Substitutions in a nanobody against archaeal ribosomal protein uL29

Target, the archaeal large ribosomal subunit protein uL29: MAILHVDEIRDMTAAEREVELEQLETELLNEKAVLAAGGAPENPGRIGELKRTIARVKTIQREEGDFDE

Starting nanobody (VHH): QVQLVESGGGLVQAGGSLRLSCAASGSTLINYTTGWYRQAPGKERELVAAIMAPSGKPYYADSVKGRFTISRDNAKNTVYLQMNSLKPEDTAVYYCAARLEVFSPTYWGQGTQVTVSS

Predicted structure:
Amino acid sequence: MAILHVDEIRDMTAAEREVELEQLETELLNEKAVLAAGGAPENPGRIGELKRTIARVKTIQREEGDFDE
Amino acid sequence: QVQLVESGGGLVQAGGSLRLSCAASGSTLINYTTGWYRQAPGKERELVAAIMAPSGKPYYADSVKGRFTISRDNAKNTVYLQMNSLKPEDTAVYYCAARLEVFSPTYWGQGTQVTVSS
Repeated sequence: MAILHVDEIRDMTAAEREVELEQLETELLNEKAVLAAGGAPENPGRIGELKRTIARVKTIQREEGDFDE
Repeated sequence: QVQLVESGGGLVQAGGSLRLSCAASGSTLINYTTGWYRQAPGKERELVAAIMAPSGKPYYADSVKGRFTISRDNAKNTVYLQMNSLKPEDTAVYYCAARLEVFSPTYWGQGTQVTVSS
């Protein structure tokens, strides 16, 4: 399930969505680094939740036209 | 728990400058994504600037790019917003915010009023 609600993401400004996305991607990178070093994930399924949330933010960015200048 | 206290707001003429400070206590800000939001009367709160943790990478709303600069002083546990070339439309209550992770609670300061007269 999405960790961040669709309505919340749509109500963000383009700058807010960009900040959310950067933080999500940083968190995903950190989770993958722990796994690659042989550690156990702190919260099972977190990588999947982060991936799904990232995809949802990117979809809304395109729908809202964040990249149209 | 993080406690945030803003300061530096005030009345300034258009074209002027102000520097806002957000002093944190309870935890060091180095691992928190911190930022400034503003809310004008009758409008929704909006992001003005953020500084990402731990990289320190800044992000700005399009409306303030080139005029505002966010920075962090880790030794003072304080985040700053330098506001130059102020316009009447920058008039708002400015709030400092800090968050450890996307799904963690956001901690908010009490806000500081910035009024830009024409």

The site was mostly helical and rich in glutamate. It took in target A15, E16, E18, V19, E20, E22, Q23, L24 and E27, along with R46 and L50 on a later helical stretch and I3 in a loop. The nanobody's framework and CDR2 initially covered the A15 end, while CDR3 reached across the Q23 end.

All structures and effects described here were computed, and none was checked by experiment. Numbering is sequential along each chain rather than by an antibody scheme. Every substitution was made in the nanobody, on the best design so far, called the reference.

Trial 1. V102Y, in CDR3, had a negative predicted effect. The valine had rested against target Q23, L24 and E27, with a backbone hydrogen bond to E27. The variant had no reliable binding pose, so a poor fit for the larger ring was only a possible explanation.

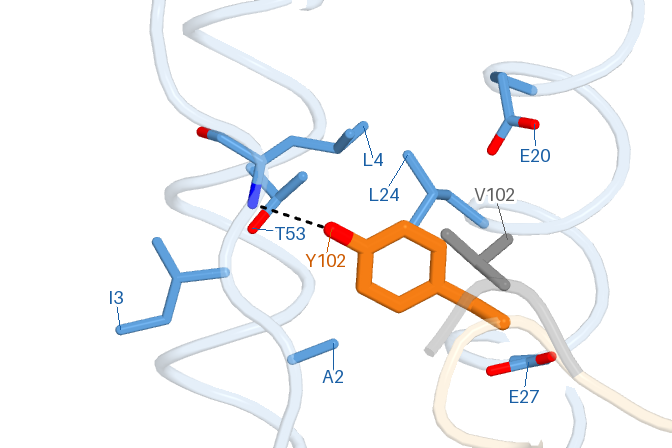
V102Y near target L4, L24 and E27, with the old side chain in gray, the new one in orange and target residues in blue. Here and below, any dashes link polar atoms that lie close in one sampled model; only those that persist from model to model count as bonds in the text.

Trial 2. R99Q, also in CDR3, was computed to be very unfavorable. The arginine had formed a salt bridge with target E20 and a hydrogen bond to Q23. With glutamine, the nanobody could not be placed with confidence, perhaps because it had lost a positive charge facing an acidic surface.

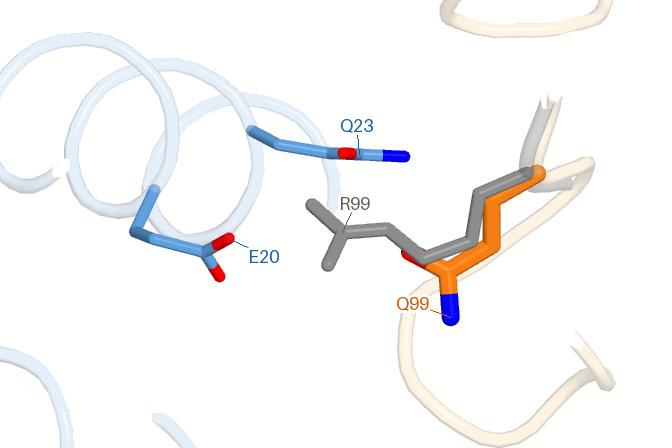
R99Q overlaid on the reference pose, beside target E20 and Q23.

Trial 3. L100W was expected to hurt. This CDR3 leucine had hydrogen-bonded to target Q23 through its backbone, whereas tryptophan only grazed that residue. The extra bulk found no surface to cover and may have disturbed the loop.

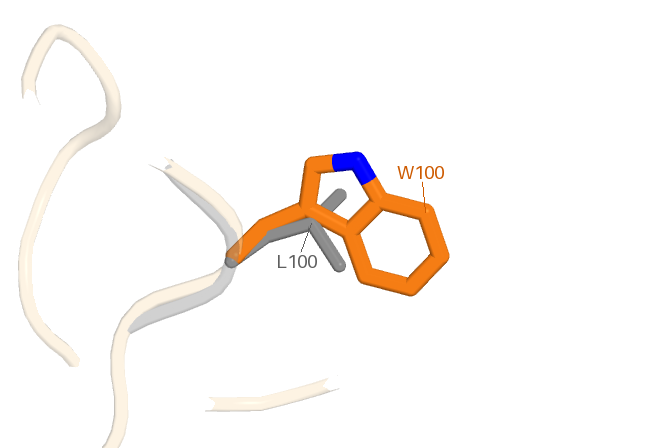
L100W, with no target residue near enough to be drawn.

Trial 4. Together, R99G, E101D and F103K had a strongly negative predicted effect. In the reference, R99 had engaged target E20 and Q23, E101 had paired with target R46 while lying against E27, and F103 had touched target I3 and T53. No dependable pose emerged, and the damage could not be assigned to any one of these CDR3 changes.

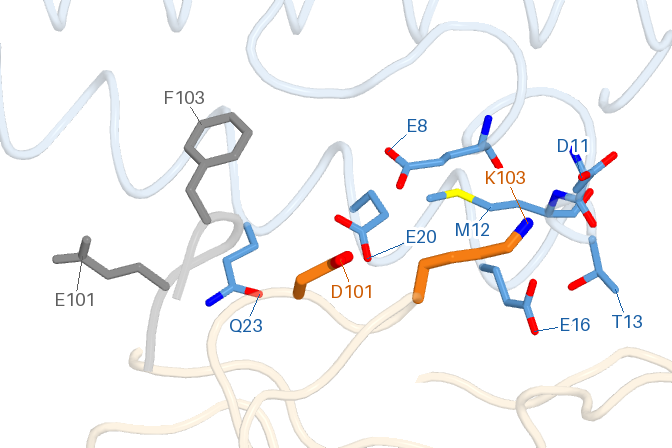
E101D and F103K overlaid on the reference pose, with target residues including E16, E20 and Q23.

Trial 5. R99T, E101Y and V102Q were expected to hurt badly as a set. They replaced the nanobody's salt-bridge partners for target E20 and R46, plus the valine lying on L24, and the pose was again uncertain. Loss of the charge at 99 was shared with trials 2 and 4, but was not isolated here.

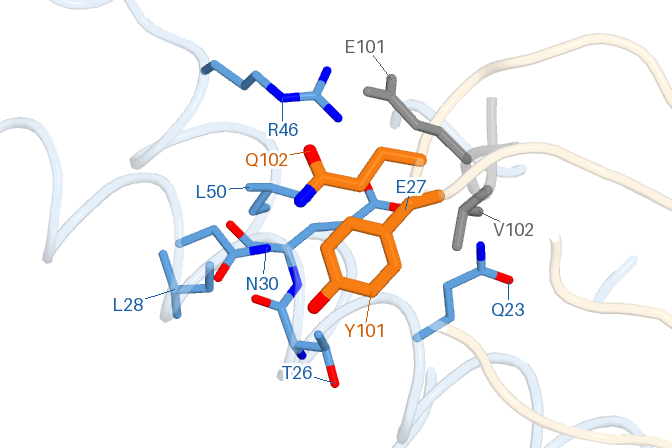
E101Y and V102Q overlaid on the reference pose, near target Q23, E27, R46 and L50.

Trial 6. A50V, in CDR2, was computed to be about neutral. Valine touched target V19 just as alanine had, while nanobody L100 lost its backbone hydrogen bond to Q23. There seemed to be room for a larger side chain but little to gain, and alanine stayed.

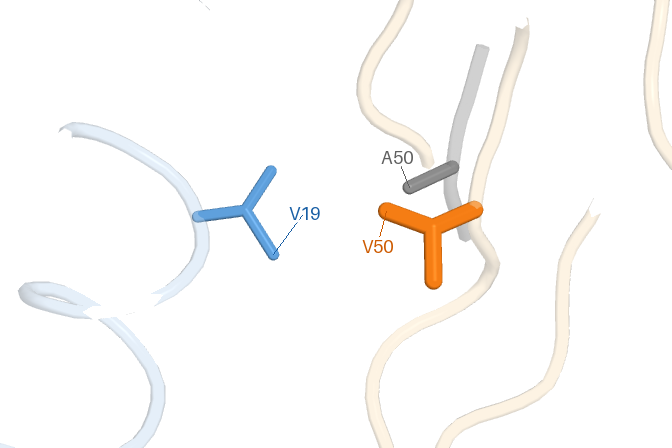
A50V next to target V19.

Trial 7. For P54Q, in CDR2, the predicted effect was positive. Neither residue made a lasting contact with the target, and nanobody M52 lost its contact with Q23, so the contacts did not explain the gain. Removing proline may have relaxed the loop. Q54 became part of the reference.

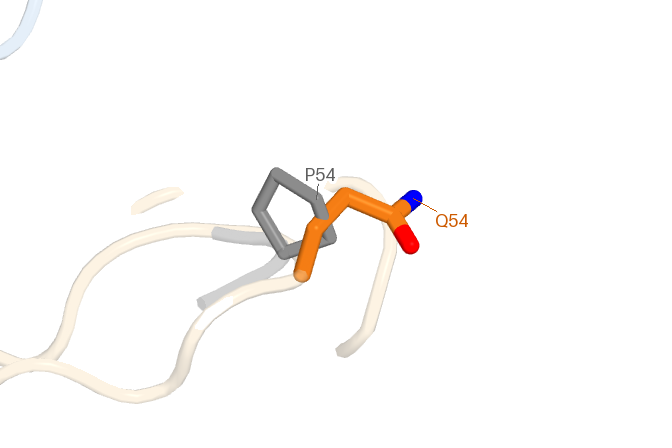
P54Q, with no target residue within drawing range.

Trial 8. V102Y, now on the Q54 background, was computed to be strongly unfavorable. Tyrosine kept the valine's contacts with target L4 and L24 and the backbone bond to E27, but no longer reached Q23. Nanobody M52 shifted from target V19 to Q23, L100 lost its bond to Q23, and E101 stopped packing against E27. The ring appeared to unsettle its neighbors.

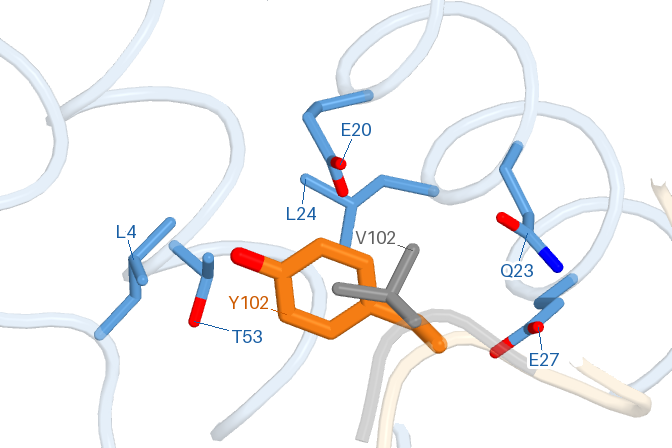
V102Y among target L4, Q23, L24 and E27.

Trial 9. E101S was expected to help. The glutamate had made a salt bridge with target R46, but had also sat close to the like-charged E27. Serine only brushed Q23 and E27. Meanwhile, nanobody V102 gained contact with E27, and F103 left target A2 and picked up R46 and L50. Relief from repulsion and better packing plausibly outweighed the loss of the salt bridge and of L100's bond to Q23. S101 was carried forward.

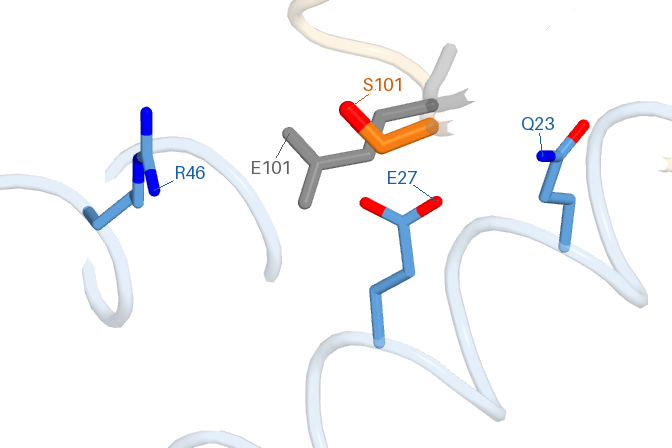
E101S near target Q23, E27 and R46.

Trial 10. S55R, K57R and Y59I, all in CDR2, were jointly computed to be favorable. Position 55 stayed clear of the target. K57 had made no stable contact, but R57 formed salt bridges with both target E18 and E22. Isoleucine gave up the tyrosine's hydrogen bond to E22 and lay across A15, E18 and V19. Nanobody T33 also gained a hydrogen bond to Q23, although L47 and A50 came off V19. This trial could not apportion the credit, and all three substitutions entered the reference.

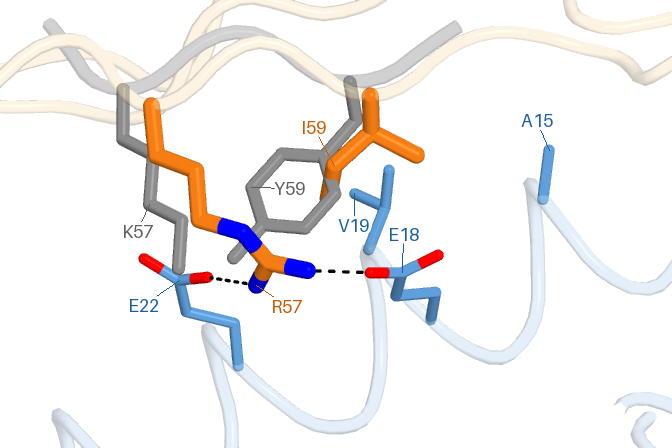
K57R and Y59I facing target A15, E18, V19 and E22.

Trial 11. The predicted effect of R57G was negative. Glycine lost both salt bridges, to target E18 and E22, and made no contact in their place. Small gains at nanobody A50 and V102 did not compensate, suggesting that the charge pairing mattered, though added loop flexibility could also have contributed.

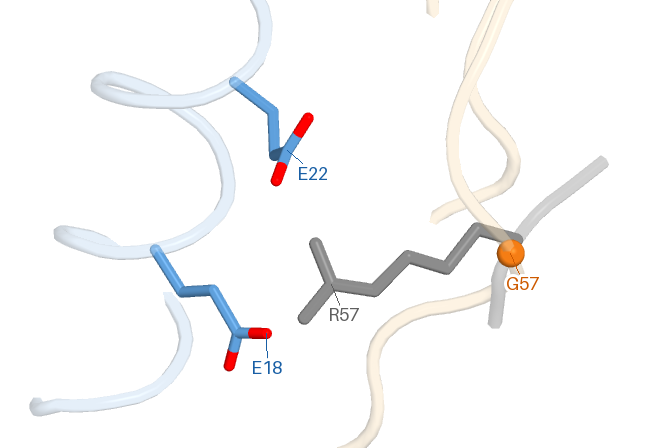
R57G opposite target E18 and E22.

Trial 12. T33W, in CDR1, was expected to hurt considerably. Like threonine, tryptophan touched and hydrogen-bonded to target Q23, and it also reached V19, while nanobody F103 lost contact with E27. These contacts did not account for so large a penalty, although crowding was one possibility.

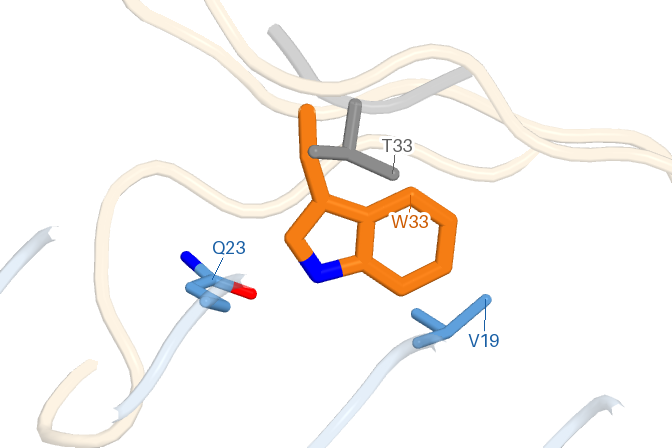
T33W beside target V19 and Q23.

Trial 13. R99K left the prediction essentially unchanged. Lysine lost the salt bridge to target E20 and made only glancing contact with Q23. Set against R99Q on the earlier background, this suggested that positive charge mattered more than arginine's exact bonds. R99 remained in the reference.

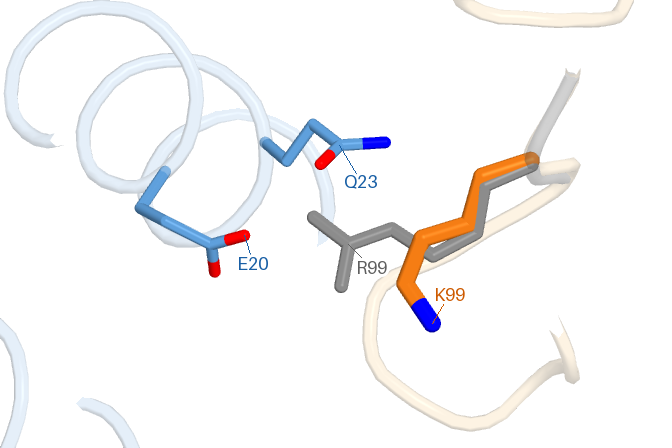
R99K near target E20 and Q23.

Trial 14. R57K was expected neither to help nor to hurt. Lysine kept the salt bridge to target E22 but not the one to E18, and nanobody M52 lost contact with V19. One charge pair here was apparently enough. The reference kept arginine.

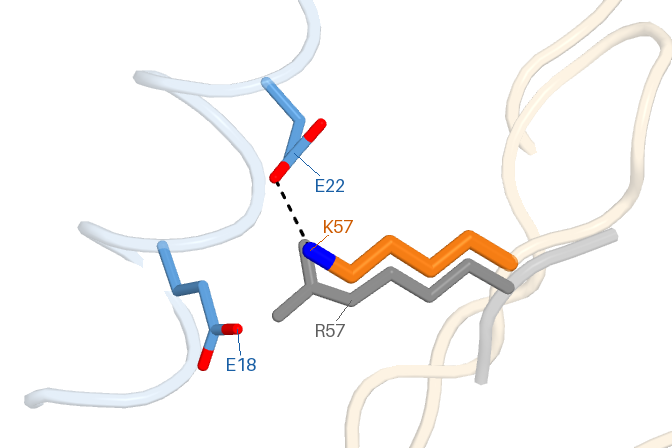
R57K alongside target E18 and E22.

Trial 15. The combination of M52H, R99N and V102L had a large negative predicted effect. Histidine traded methionine's contact with target V19 for hydrogen bonds to T26 and the E22 backbone. Asparagine still bonded to Q23 but could not form the E20 salt bridge. Leucine kept Q23 and L24 but lost E27, and nanobody F103 came off target L50. The result fitted a need for charge at 99, without singling it out.

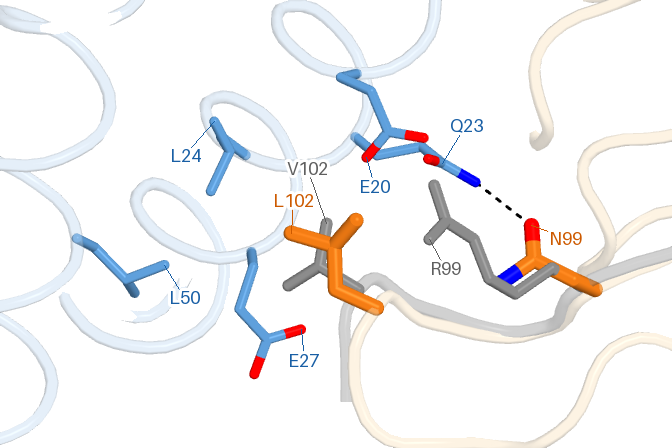
R99N and V102L near target E20, Q23, L24, E27 and L50.

Trial 16. I59W was computed to be highly unfavorable. Isoleucine had fitted against target A15, E18 and V19, whereas the tryptophan variant yielded no trustworthy pose. The indole may have been too large for this patch of helix.

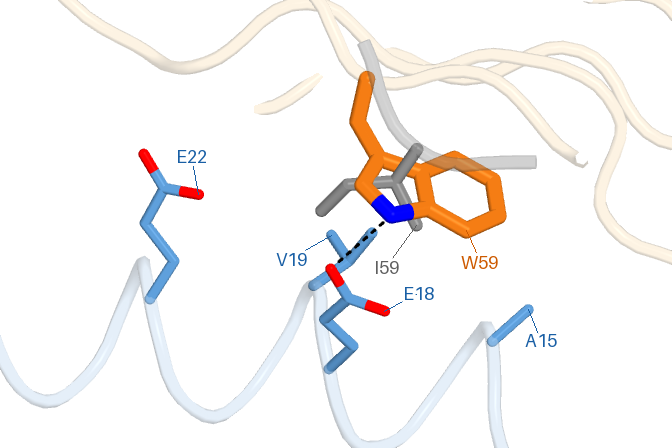
I59W with target A15, E18, V19 and E22.

Trial 17. N31D, M52K and R57K together were expected to hurt a great deal. Position 31, in CDR1, had no persistent target contact before or after. K52 formed a salt bridge with target E22 but lost methionine's contact with V19, K57 engaged neither E18 nor E22, and R99 lost its bond to Q23. Since R57K alone had been neutral, the other changes or their combination were implicated. The two lysines may have competed for E22.

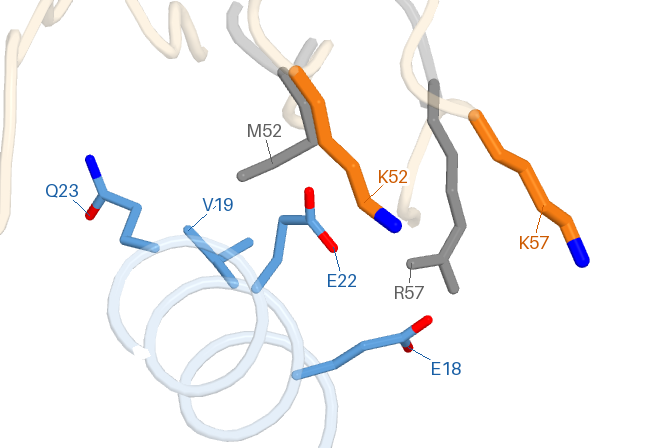
M52K and R57K near target E18, V19, E22 and Q23.

Trial 18. The predicted effect of I59Y, a return to the starting residue, was strongly negative. Tyrosine regained its hydrogen bond to target E22 but lost isoleucine's contact with A15, and nanobody R57 lost its salt bridge to E18. Losing that bridge had been tolerated in trial 14, so the ring's fit was a likelier problem, consistent with I59W.

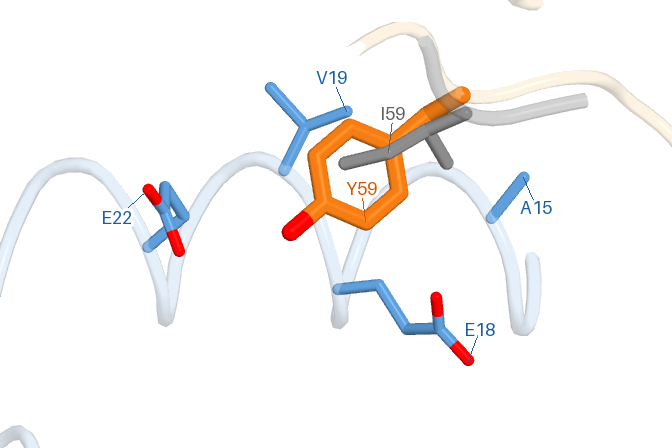
I59Y against target A15, E18, V19 and E22.

Trial 19. F103D was computed to make little difference. Phenylalanine had touched target I3, E27, R46 and L50. Aspartate kept I3, lost L50 and formed a salt bridge with R46, while sitting near the like-charged E27. Contacts around target Q23 also rearranged. Gains and losses seemingly canceled, and F103 stayed.

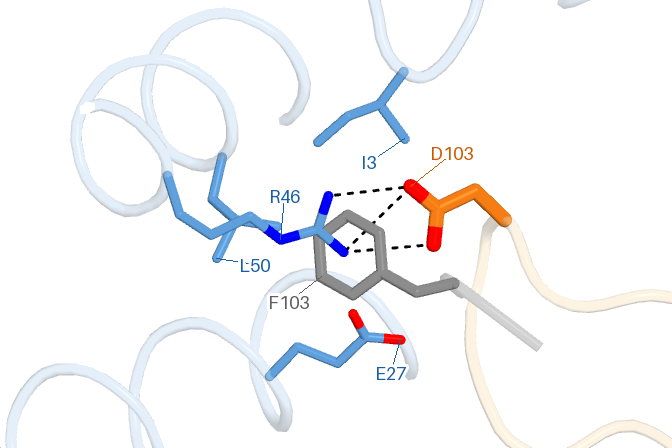
F103D among target I3, E27, R46 and L50.

The best design overall came from trial 10 and carried P54Q, S55R, K57R, Y59I and E101S. It was computed to be far more favorable than the start, with a confidently modeled interface.

Final nanobody: QVQLVESGGGLVQAGGSLRLSCAASGSTLINYTTGWYRQAPGKERELVAAIMAQRGRPIYADSVKGRFTISRDNAKNTVYLQMNSLKPEDTAVYYCAARLSVFSPTYWGQGTQVTVSS

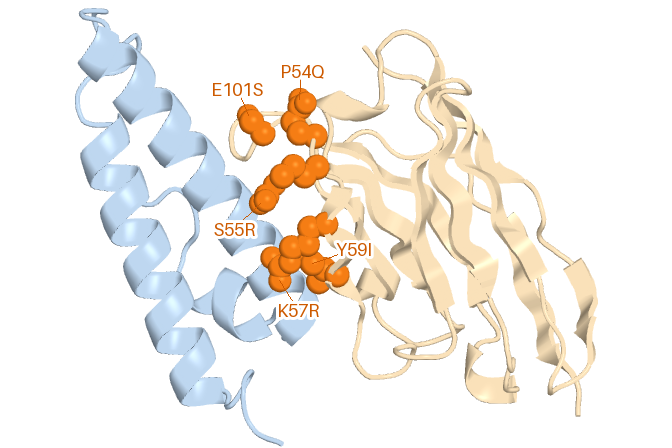
The final complex, with the target in pale blue, the nanobody in pale orange and side chains that differ from the start as orange spheres.

For this target, the predictions favored positive charge facing the helix's glutamates: nanobody 57 toward E18 and E22, and 99 toward E20, with arginine or lysine acceptable at either when changed singly. They also favored compact side chains along the helix, namely I59 on target A15 and V19, T33 at Q23, and V102 on Q23, L24 and E27. Nanobody L47 covered target A15 and E16, and M52 covered V19 and E22, although neither was varied alone. Serine was preferred to glutamate at 101, near target E27, and glutamine to proline at 54. Position 103, by target I3 and R46, accepted either phenylalanine or aspartate. The changes to avoid, on these predictions, were removing the charge at 57 or 99 and putting large aromatic rings at 33, 59, 100 or 102.